# Nanobody variants against a bacterial BrnT family toxin

Target, a BrnT family toxin: MLLFEWDPNKAKENLEIHGVSFDEASSAFRDTLSLAIYDPLHSEEEDRFVLIGNSHKDRLLVVVHTERGDNVRLISARKASKKERKQYEENAKRSGHA

Starting nanobody (both chains are numbered sequentially): QLQLVESGGGLVQAGGSLRLSCTASGRWDKMGWFRQGPGKEREFVALIKRMGGITYYADSVKGRFTISRDNAKNTLYLQMNSLKSEDTAVYYCAAKPLYYSFAHADYYWGKGTRVTVSS

Predicted complex (target, then binder):
Amino acid sequence: MLLFEWDPNKAKENLEIHGVSFDEASSAFRDTLSLAIYDPLHSEEEDRFVLIGNSHKDRLLVVVHTERGDNVRLISARKASKKERKQYEENAKRSGHA
Amino acid sequence: QLQLVESGGGLVQAGGSLRLSCTASGRWDKMGWFRQGPGKEREFVALIKRMGGITYYADSVKGRFTISRDNAKNTLYLQMNSLKSEDTAVYYCAAKPLYYSFAHADYYWGKGTRVTVSS
């Protein structure tokens, strides 16, 4: 079971800048077709990951997060670009489920 | 080198059980099992995501098969219960490595392990 946490000030800023709440961002983690990658540029003190997945509002999101066991700390979230959507869709076809 | 090594296949009677194992090298985003029956295309069986251990199953195996992962051993399991003749197939372990870019999200595949369910 995933537990989500975040800095409330960062959540407020993210909603203002990107129009995405961290509650919605957390829902993207339930997408069966979601993908995660490692972000080496920002992984000095703790490992940082990027997830691309559909939210419960049917928006494809890119969610930056860190992990500690089953705890997921949300850092930022935004809507995916056209290029990112194409990559997500191509990888969904390769997964063999949908 | 990245490797997926399956084991646990064999001959079993209908209604019986088997547990498949797959040992992986390296870090993975998701791992799963696919199978290919005689004269059929490879089909999805079960998947587990590294994040939170979230699991997904094909409808044909729900309630009978359980996927799990031992992170310390980097090993994936498929517990197959109440086996039916239609479960006869070569079972492939599959993994998506934890890539640096969404452009490289192909599955790596094991060699497969054969499961035969007899009447």

All structures and outcomes here are computational predictions, and none is an experimental measurement.

## Contacts along the target's strands

Mutating binder leucine 98 to valine gives a far poorer predicted binder than the starting design. Leu98 rests against target Ala36, Ile37, Tyr38 and Phe49, whereas the valine variant cannot be placed reliably on the target. Valine is shorter and branches next to the backbone, so it probably fits this largely hydrophobic patch poorly.

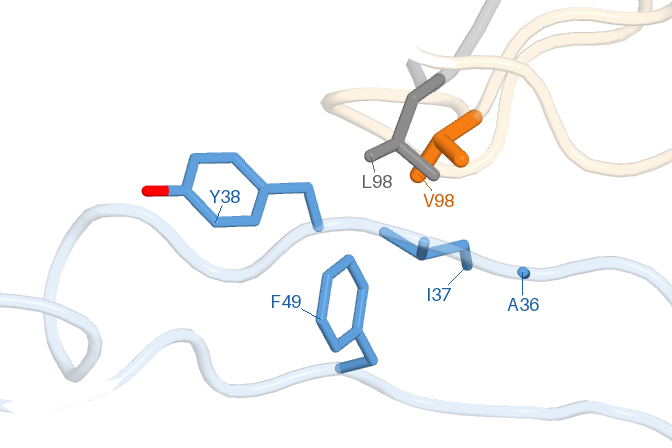
Binder leucine 98 (gray) to valine (orange), with target Ala36, Ile37, Tyr38 and Phe49 in blue. Each close-up shows one of several predicted models, with close polar atoms joined by dashes; the discussion ignores those that don't recur across predictions.

Changing binder lysine 30 to arginine together with phenylalanine 102 to glycine is also a large predicted loss. Lys30 hydrogen-bonds to the backbone of target Ser34, and Phe102 sits among target Leu35, Ile37, Val50, Ile52 and Gln87. The variant has no dependable binding mode. Removal of the ring is a plausible cause, but the two effects cannot be separated here.

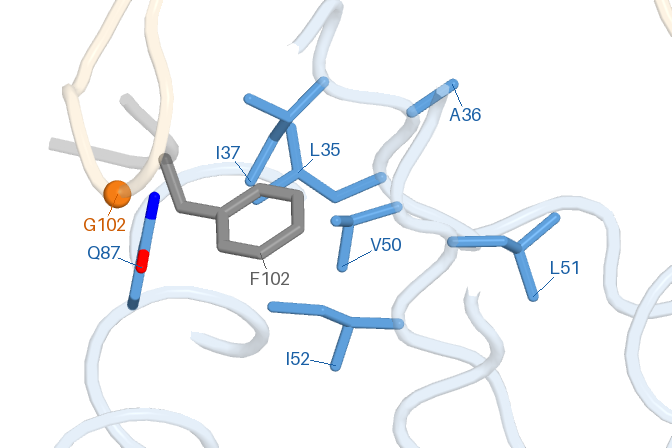
Binder phenylalanine 102 to glycine, with target Leu35, Ile37, Val50, Ile52 and Gln87.

The combination of binder methionine 51 to isoleucine and tyrosine 99 to glycine is predicted to boost binding, and it becomes the current lead. Met51 touches target Leu2, Phe29, Glu67 and Val72, of which Ile51 retains Phe29 and Val72. Gly99 preserves the main-chain hydrogen bond with target Tyr38, and binder Phe102 gains contact with target Ala36. The less flexible isoleucine may suit its hydrophobic site, although this variant isolates neither mutation.

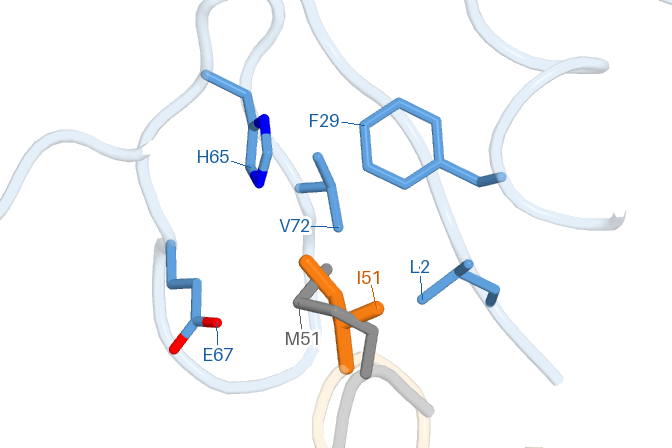
Binder methionine 51 to isoleucine, with target Leu2, Phe29, His65, Glu67 and Val72.

Mutating binder lysine 96 to arginine brings a further predicted gain and is carried forward. Lys96 only grazes target Leu35, Asn91 and Ser95. Arg96 lies against Leu35 and hydrogen-bonds to the backbone of target Ala36, while binder Asp29 loses its own contact with Leu35. Arginine's longer reach and flat guanidinium group probably let it combine packing with hydrogen bonding.

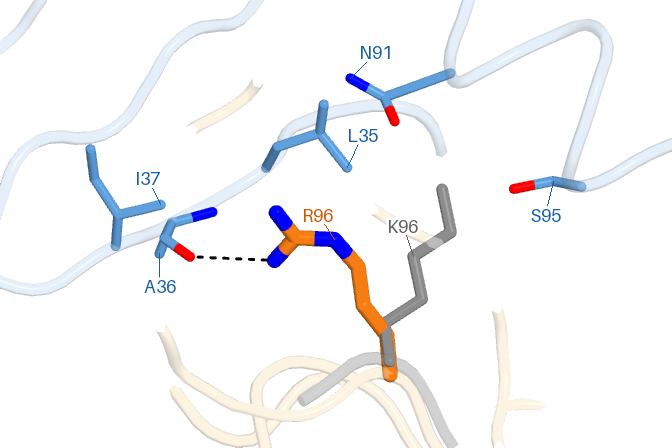
Binder lysine 96 to arginine, with target Leu35, Ala36, Ile37, Asn91 and Ser95.

The variant changing binder leucine 98 to isoleucine is expected to be a weaker binder than the current lead. Both side chains meet target Ala36, Ile37, Tyr38 and Phe49. Binder Ala105 loses contact with target Asn91, but contacts form elsewhere, so the pattern does not readily explain the result. Taken with valine, it suggests that branching beside the backbone is unfavorable at position 98.

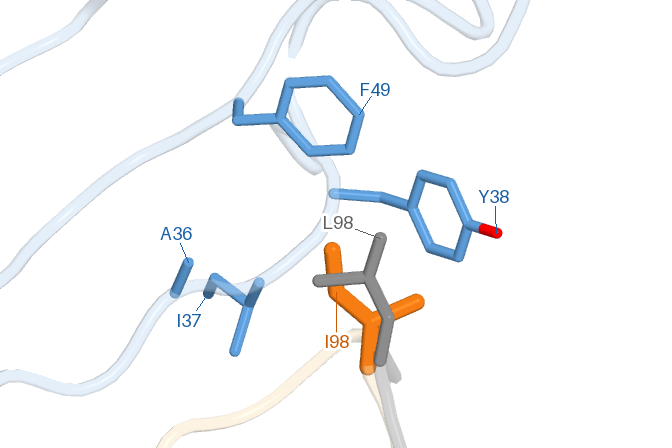
Binder leucine 98 to isoleucine, with target Ala36, Ile37, Tyr38 and Phe49.

## Polar and backbone contacts

Changing binder arginine 50 to glutamate is predicted to diminish binding. Arg50 forms a salt bridge with target Glu67, whereas Glu50 finds no lasting partner. The lost bridge, perhaps compounded by repulsion between the acids, seems to outweigh new contacts from binder Asp29 to target Leu35 and from binder Ile51 to Glu67.

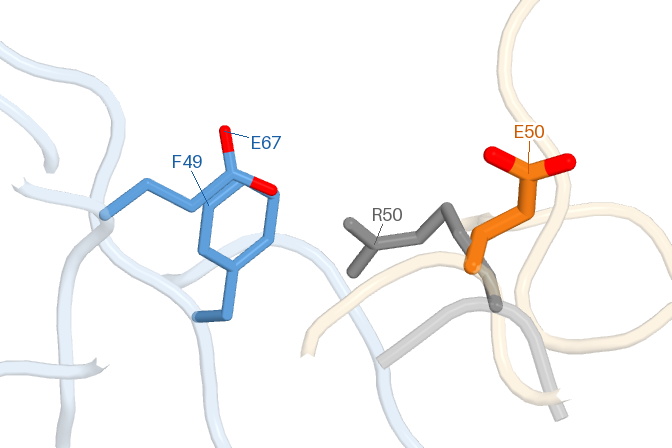
Binder arginine 50 to glutamate, with target Phe49 and Glu67.

Together, the binder mutations glycine 99 to proline and alanine 105 to valine are predicted to be severely damaging. In the current lead, Gly99 shares a backbone hydrogen bond with target Tyr38 and Ala105 touches target Asn91. No reliable complex emerges for the variant. Proline lacks an amide hydrogen and restricts the backbone, so it could disrupt the pairing with Tyr38, though valine may also contribute.

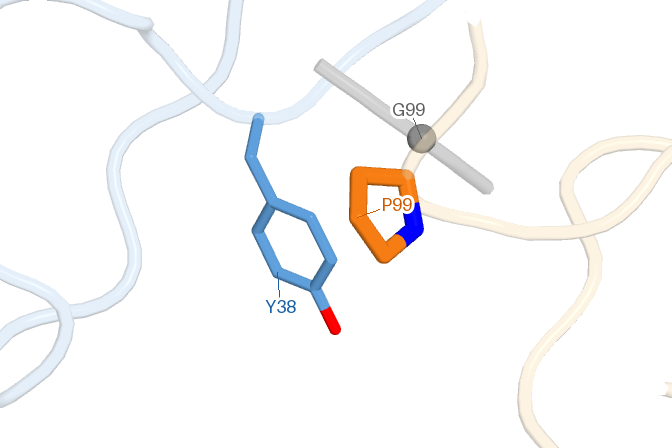
Binder glycine 99 to proline, superimposed on the earlier design's pose, with target Tyr38.

A much poorer predicted binder results from changing binder lysine 49 to asparagine and phenylalanine 102 to methionine. Lys49 hydrogen-bonds to target Ser34 and to the backbone of target Phe29 and Asp31, but the shorter Asn49 hardly reaches this region. Met102 keeps target Ile37, Ile52 and Gln87 and the backbone bond to Asn91, while losing Leu35, Ala36 and Val50. The salt bridge between binder Arg27 and target Asp47 also disappears. Either mutation, or both, could be responsible.

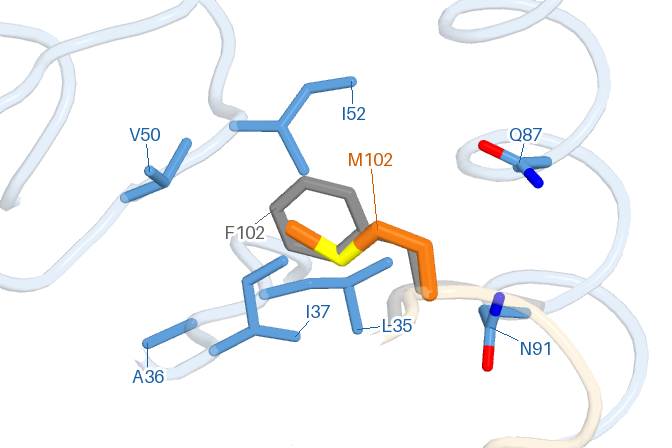
Binder phenylalanine 102 to methionine, with target Leu35, Ala36, Ile37, Val50, Ile52 and Gln87.

Mutating binder arginine 50 to tyrosine is a large predicted loss. The neutral ring cannot replace the salt bridge to target Glu67, and the position of the nanobody becomes uncertain. Charge alone does not explain why tyrosine fares worse than glutamate, so its bulk may be an additional problem.

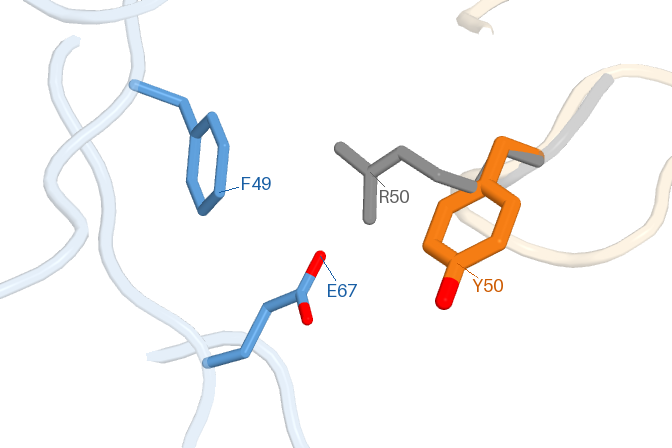
Binder arginine 50 to tyrosine, superimposed on the earlier design's pose, with target Phe49 and Glu67.

Changing binder aspartate 29 to phenylalanine is expected to yield a weaker binder. Asp29 touches target Ala36 and hydrogen-bonds to its backbone. The new ring covers target Leu35 and Ala36, but that bond is lost. Binder Arg96 also loses target Leu35, and binder Phe102 loses target Val50. Despite new hydrogen bonds elsewhere, the larger side chain appears to disturb its neighbors' packing.

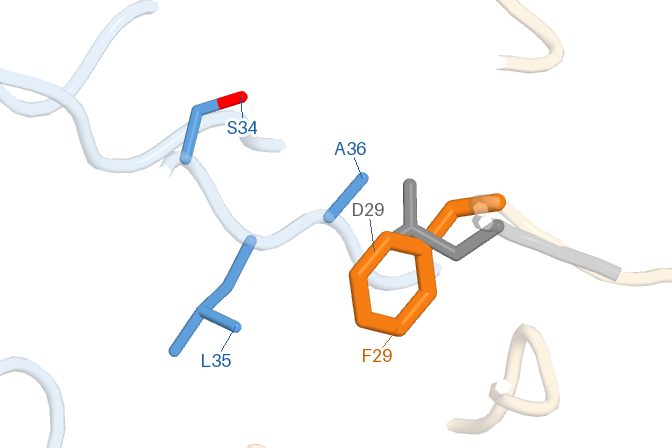
Binder aspartate 29 to phenylalanine, with target Ser34, Leu35 and Ala36.

## The target's C-terminal helix and neighboring surfaces

The binder mutation alanine 105 to proline is predicted to be tolerated, with essentially no change, and the current lead keeps alanine. Both residues contact target Asn91, suggesting that the backbone here can accommodate proline without benefiting from it.

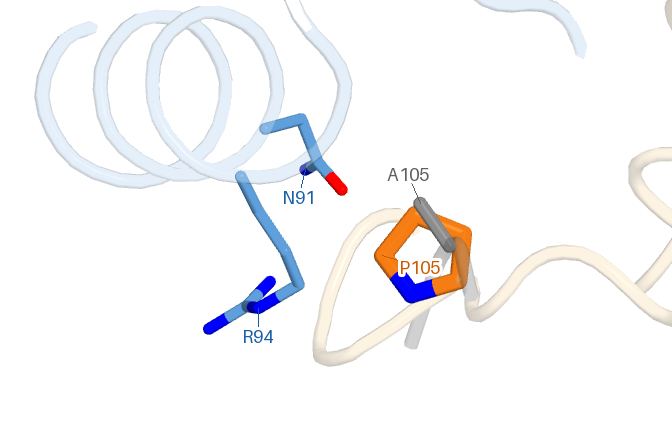
Binder alanine 105 to proline, with target Asn91 and Arg94.

Mutating binder phenylalanine 102 to serine is predicted to diminish binding sharply. The ring lies against target Leu35, Ala36, Ile37, Val50, Ile52 and Gln87, and the serine variant has no well-defined placement. A small polar side chain presumably leaves this mostly hydrophobic pocket unfilled. Here the loss can be assigned to position 102 alone.

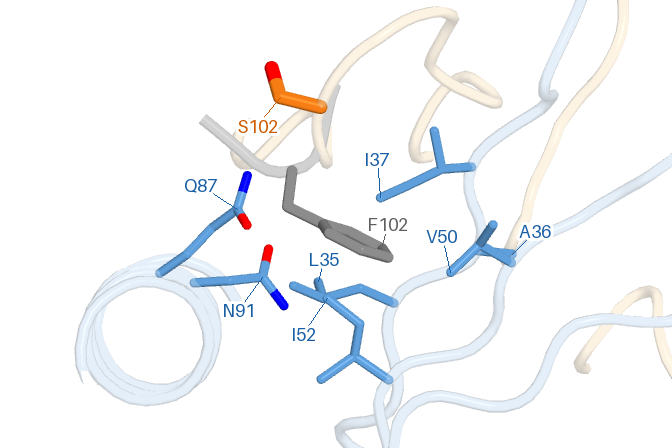
Binder phenylalanine 102 to serine, with target Leu35, Ile37, Val50, Ile52, Gln87 and Asn91.

The variant changing binder tyrosine 56 to leucine is a better predicted binder and becomes the current lead. Tyr56 hydrogen-bonds to the backbone of target Arg30 and touches Thr32, whereas Leu56 merely brushes target His97 and Ala98. Binder Lys49 trades its bonds to the backbone of target Phe29 and Asp31 for one to the Ser34 backbone. Binder Asp29 and Ile51 gain contact with target Leu35 and Glu67, respectively. Leucine's own contacts do not explain the gain, but a smaller residue may let its neighbors settle differently.

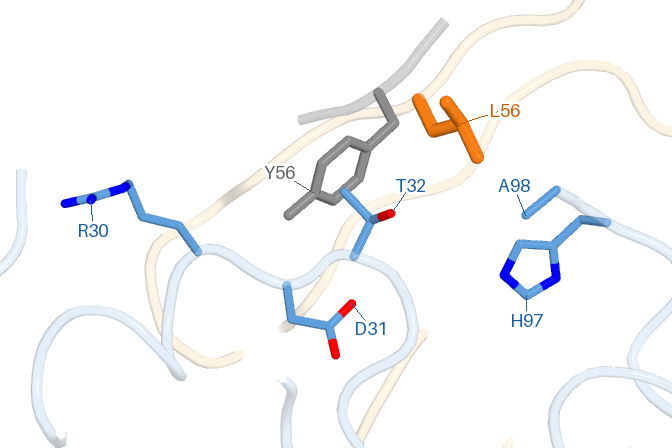
Binder tyrosine 56 to leucine, with target Arg30, Asp31, Thr32, His97 and Ala98.

Changing binder phenylalanine 102 to tyrosine is a predicted loss. Tyr102 retains target Leu35, Ile37, Ile52 and Gln87 and the backbone bond to Asn91, but no longer reaches Ala36 or Val50. Binder Ile51 also loses target Leu2, and binder His104 loses target Arg94. The ring probably preserves much of the fit, while the added hydroxyl suits the nonpolar pocket poorly.

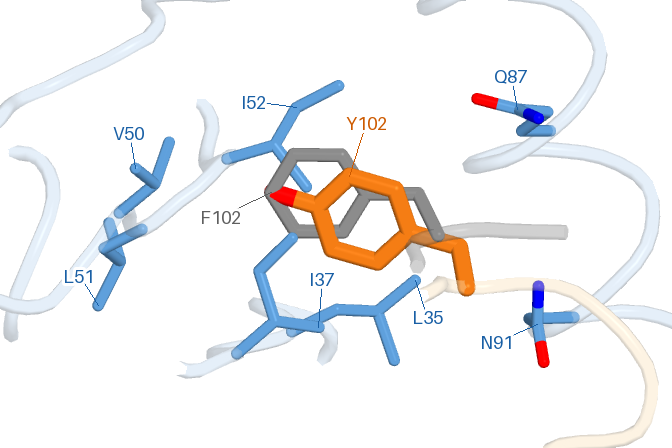
Binder phenylalanine 102 to tyrosine, with target Leu35, Ile37, Val50, Ile52, Gln87 and Asn91.

Mutating binder glycine 99 to tyrosine, the starting residue, is predicted to be advantageous and is carried forward. The backbone bond with target Tyr38 persists, while binder Phe102 loses target Ala36 and binder His104 loses target Arg94, so contacts do not account for the gain. Tyrosine may steady the loop relative to glycine while keeping the amide hydrogen that proline lacks. The result also suggests that Ile51 drove the earlier gain when paired with Gly99, although the background now differs.

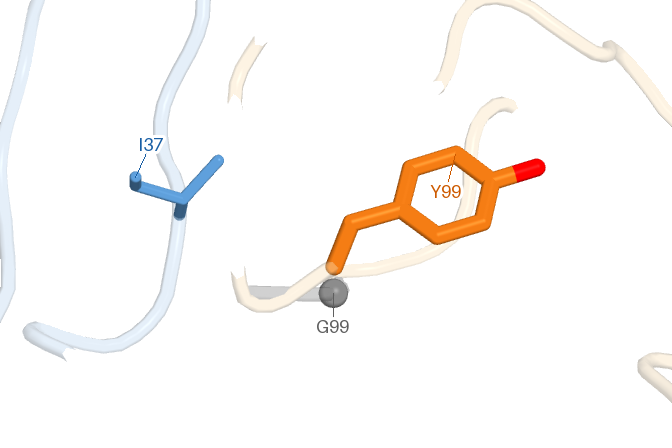
Binder glycine 99 to tyrosine, with target Ile37.

Changing binder tyrosine 107 to phenylalanine leaves predicted binding about the same, and the mutation is not retained. Either ring rests against target Ser95, so the hydroxyl appears to contribute little.

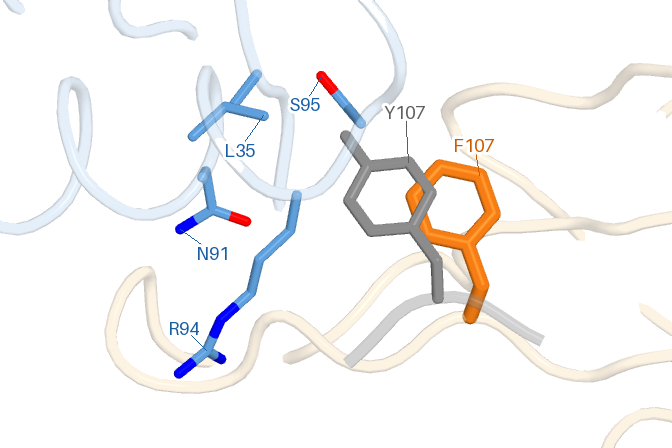
Binder tyrosine 107 to phenylalanine, with target Leu35, Asn91, Arg94 and Ser95.

## The interface as a whole

The best design overall combines methionine 51 to isoleucine, tyrosine 56 to leucine and lysine 96 to arginine. It is a far better predicted binder than the start, and its interface is modelled with confidence.

Final nanobody: QLQLVESGGGLVQAGGSLRLSCTASGRWDKMGWFRQGPGKEREFVALIKRIGGITLYADSVKGRFTISRDNAKNTLYLQMNSLKSEDTAVYYCAARPLYYSFAHADYYWGKGTRVTVSS

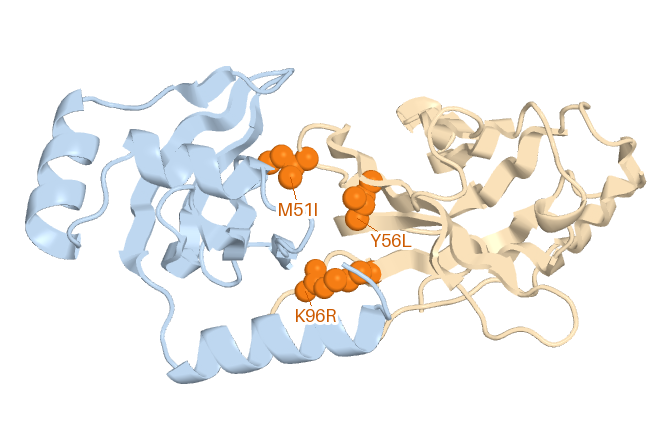
The final complex, with the target in pale blue, the binder in pale orange and side chains that differ from the start as orange spheres.

The predictions favor a binder that covers the target's hydrophobic strand surface with closely fitting side chains. Binder Phe102 suits the pocket around target Leu35, Ile37, Val50 and Ile52, and binder Leu98 suits the patch around target Tyr38 and Phe49. Isoleucine at binder position 51 probably helps near target Phe29 and Val72.

Around this core, the favored polar residues are binder Arg50, paired with target Glu67, and binder Arg96 and Asp29, both bonded to the backbone of target Ala36. In the binder, tyrosine is preferred to glycine at 99 and leucine to tyrosine at 56, while 105 accepts proline and 107 accepts phenylalanine.

The predictions argue against β-branched residues at binder position 98, small or hydroxyl-bearing residues at 102, loss of the positive charge at 50 and a bulky ring at 29. Proline at 99, asparagine at 49 and methionine at 102 also warrant caution, although each appears only alongside another mutation.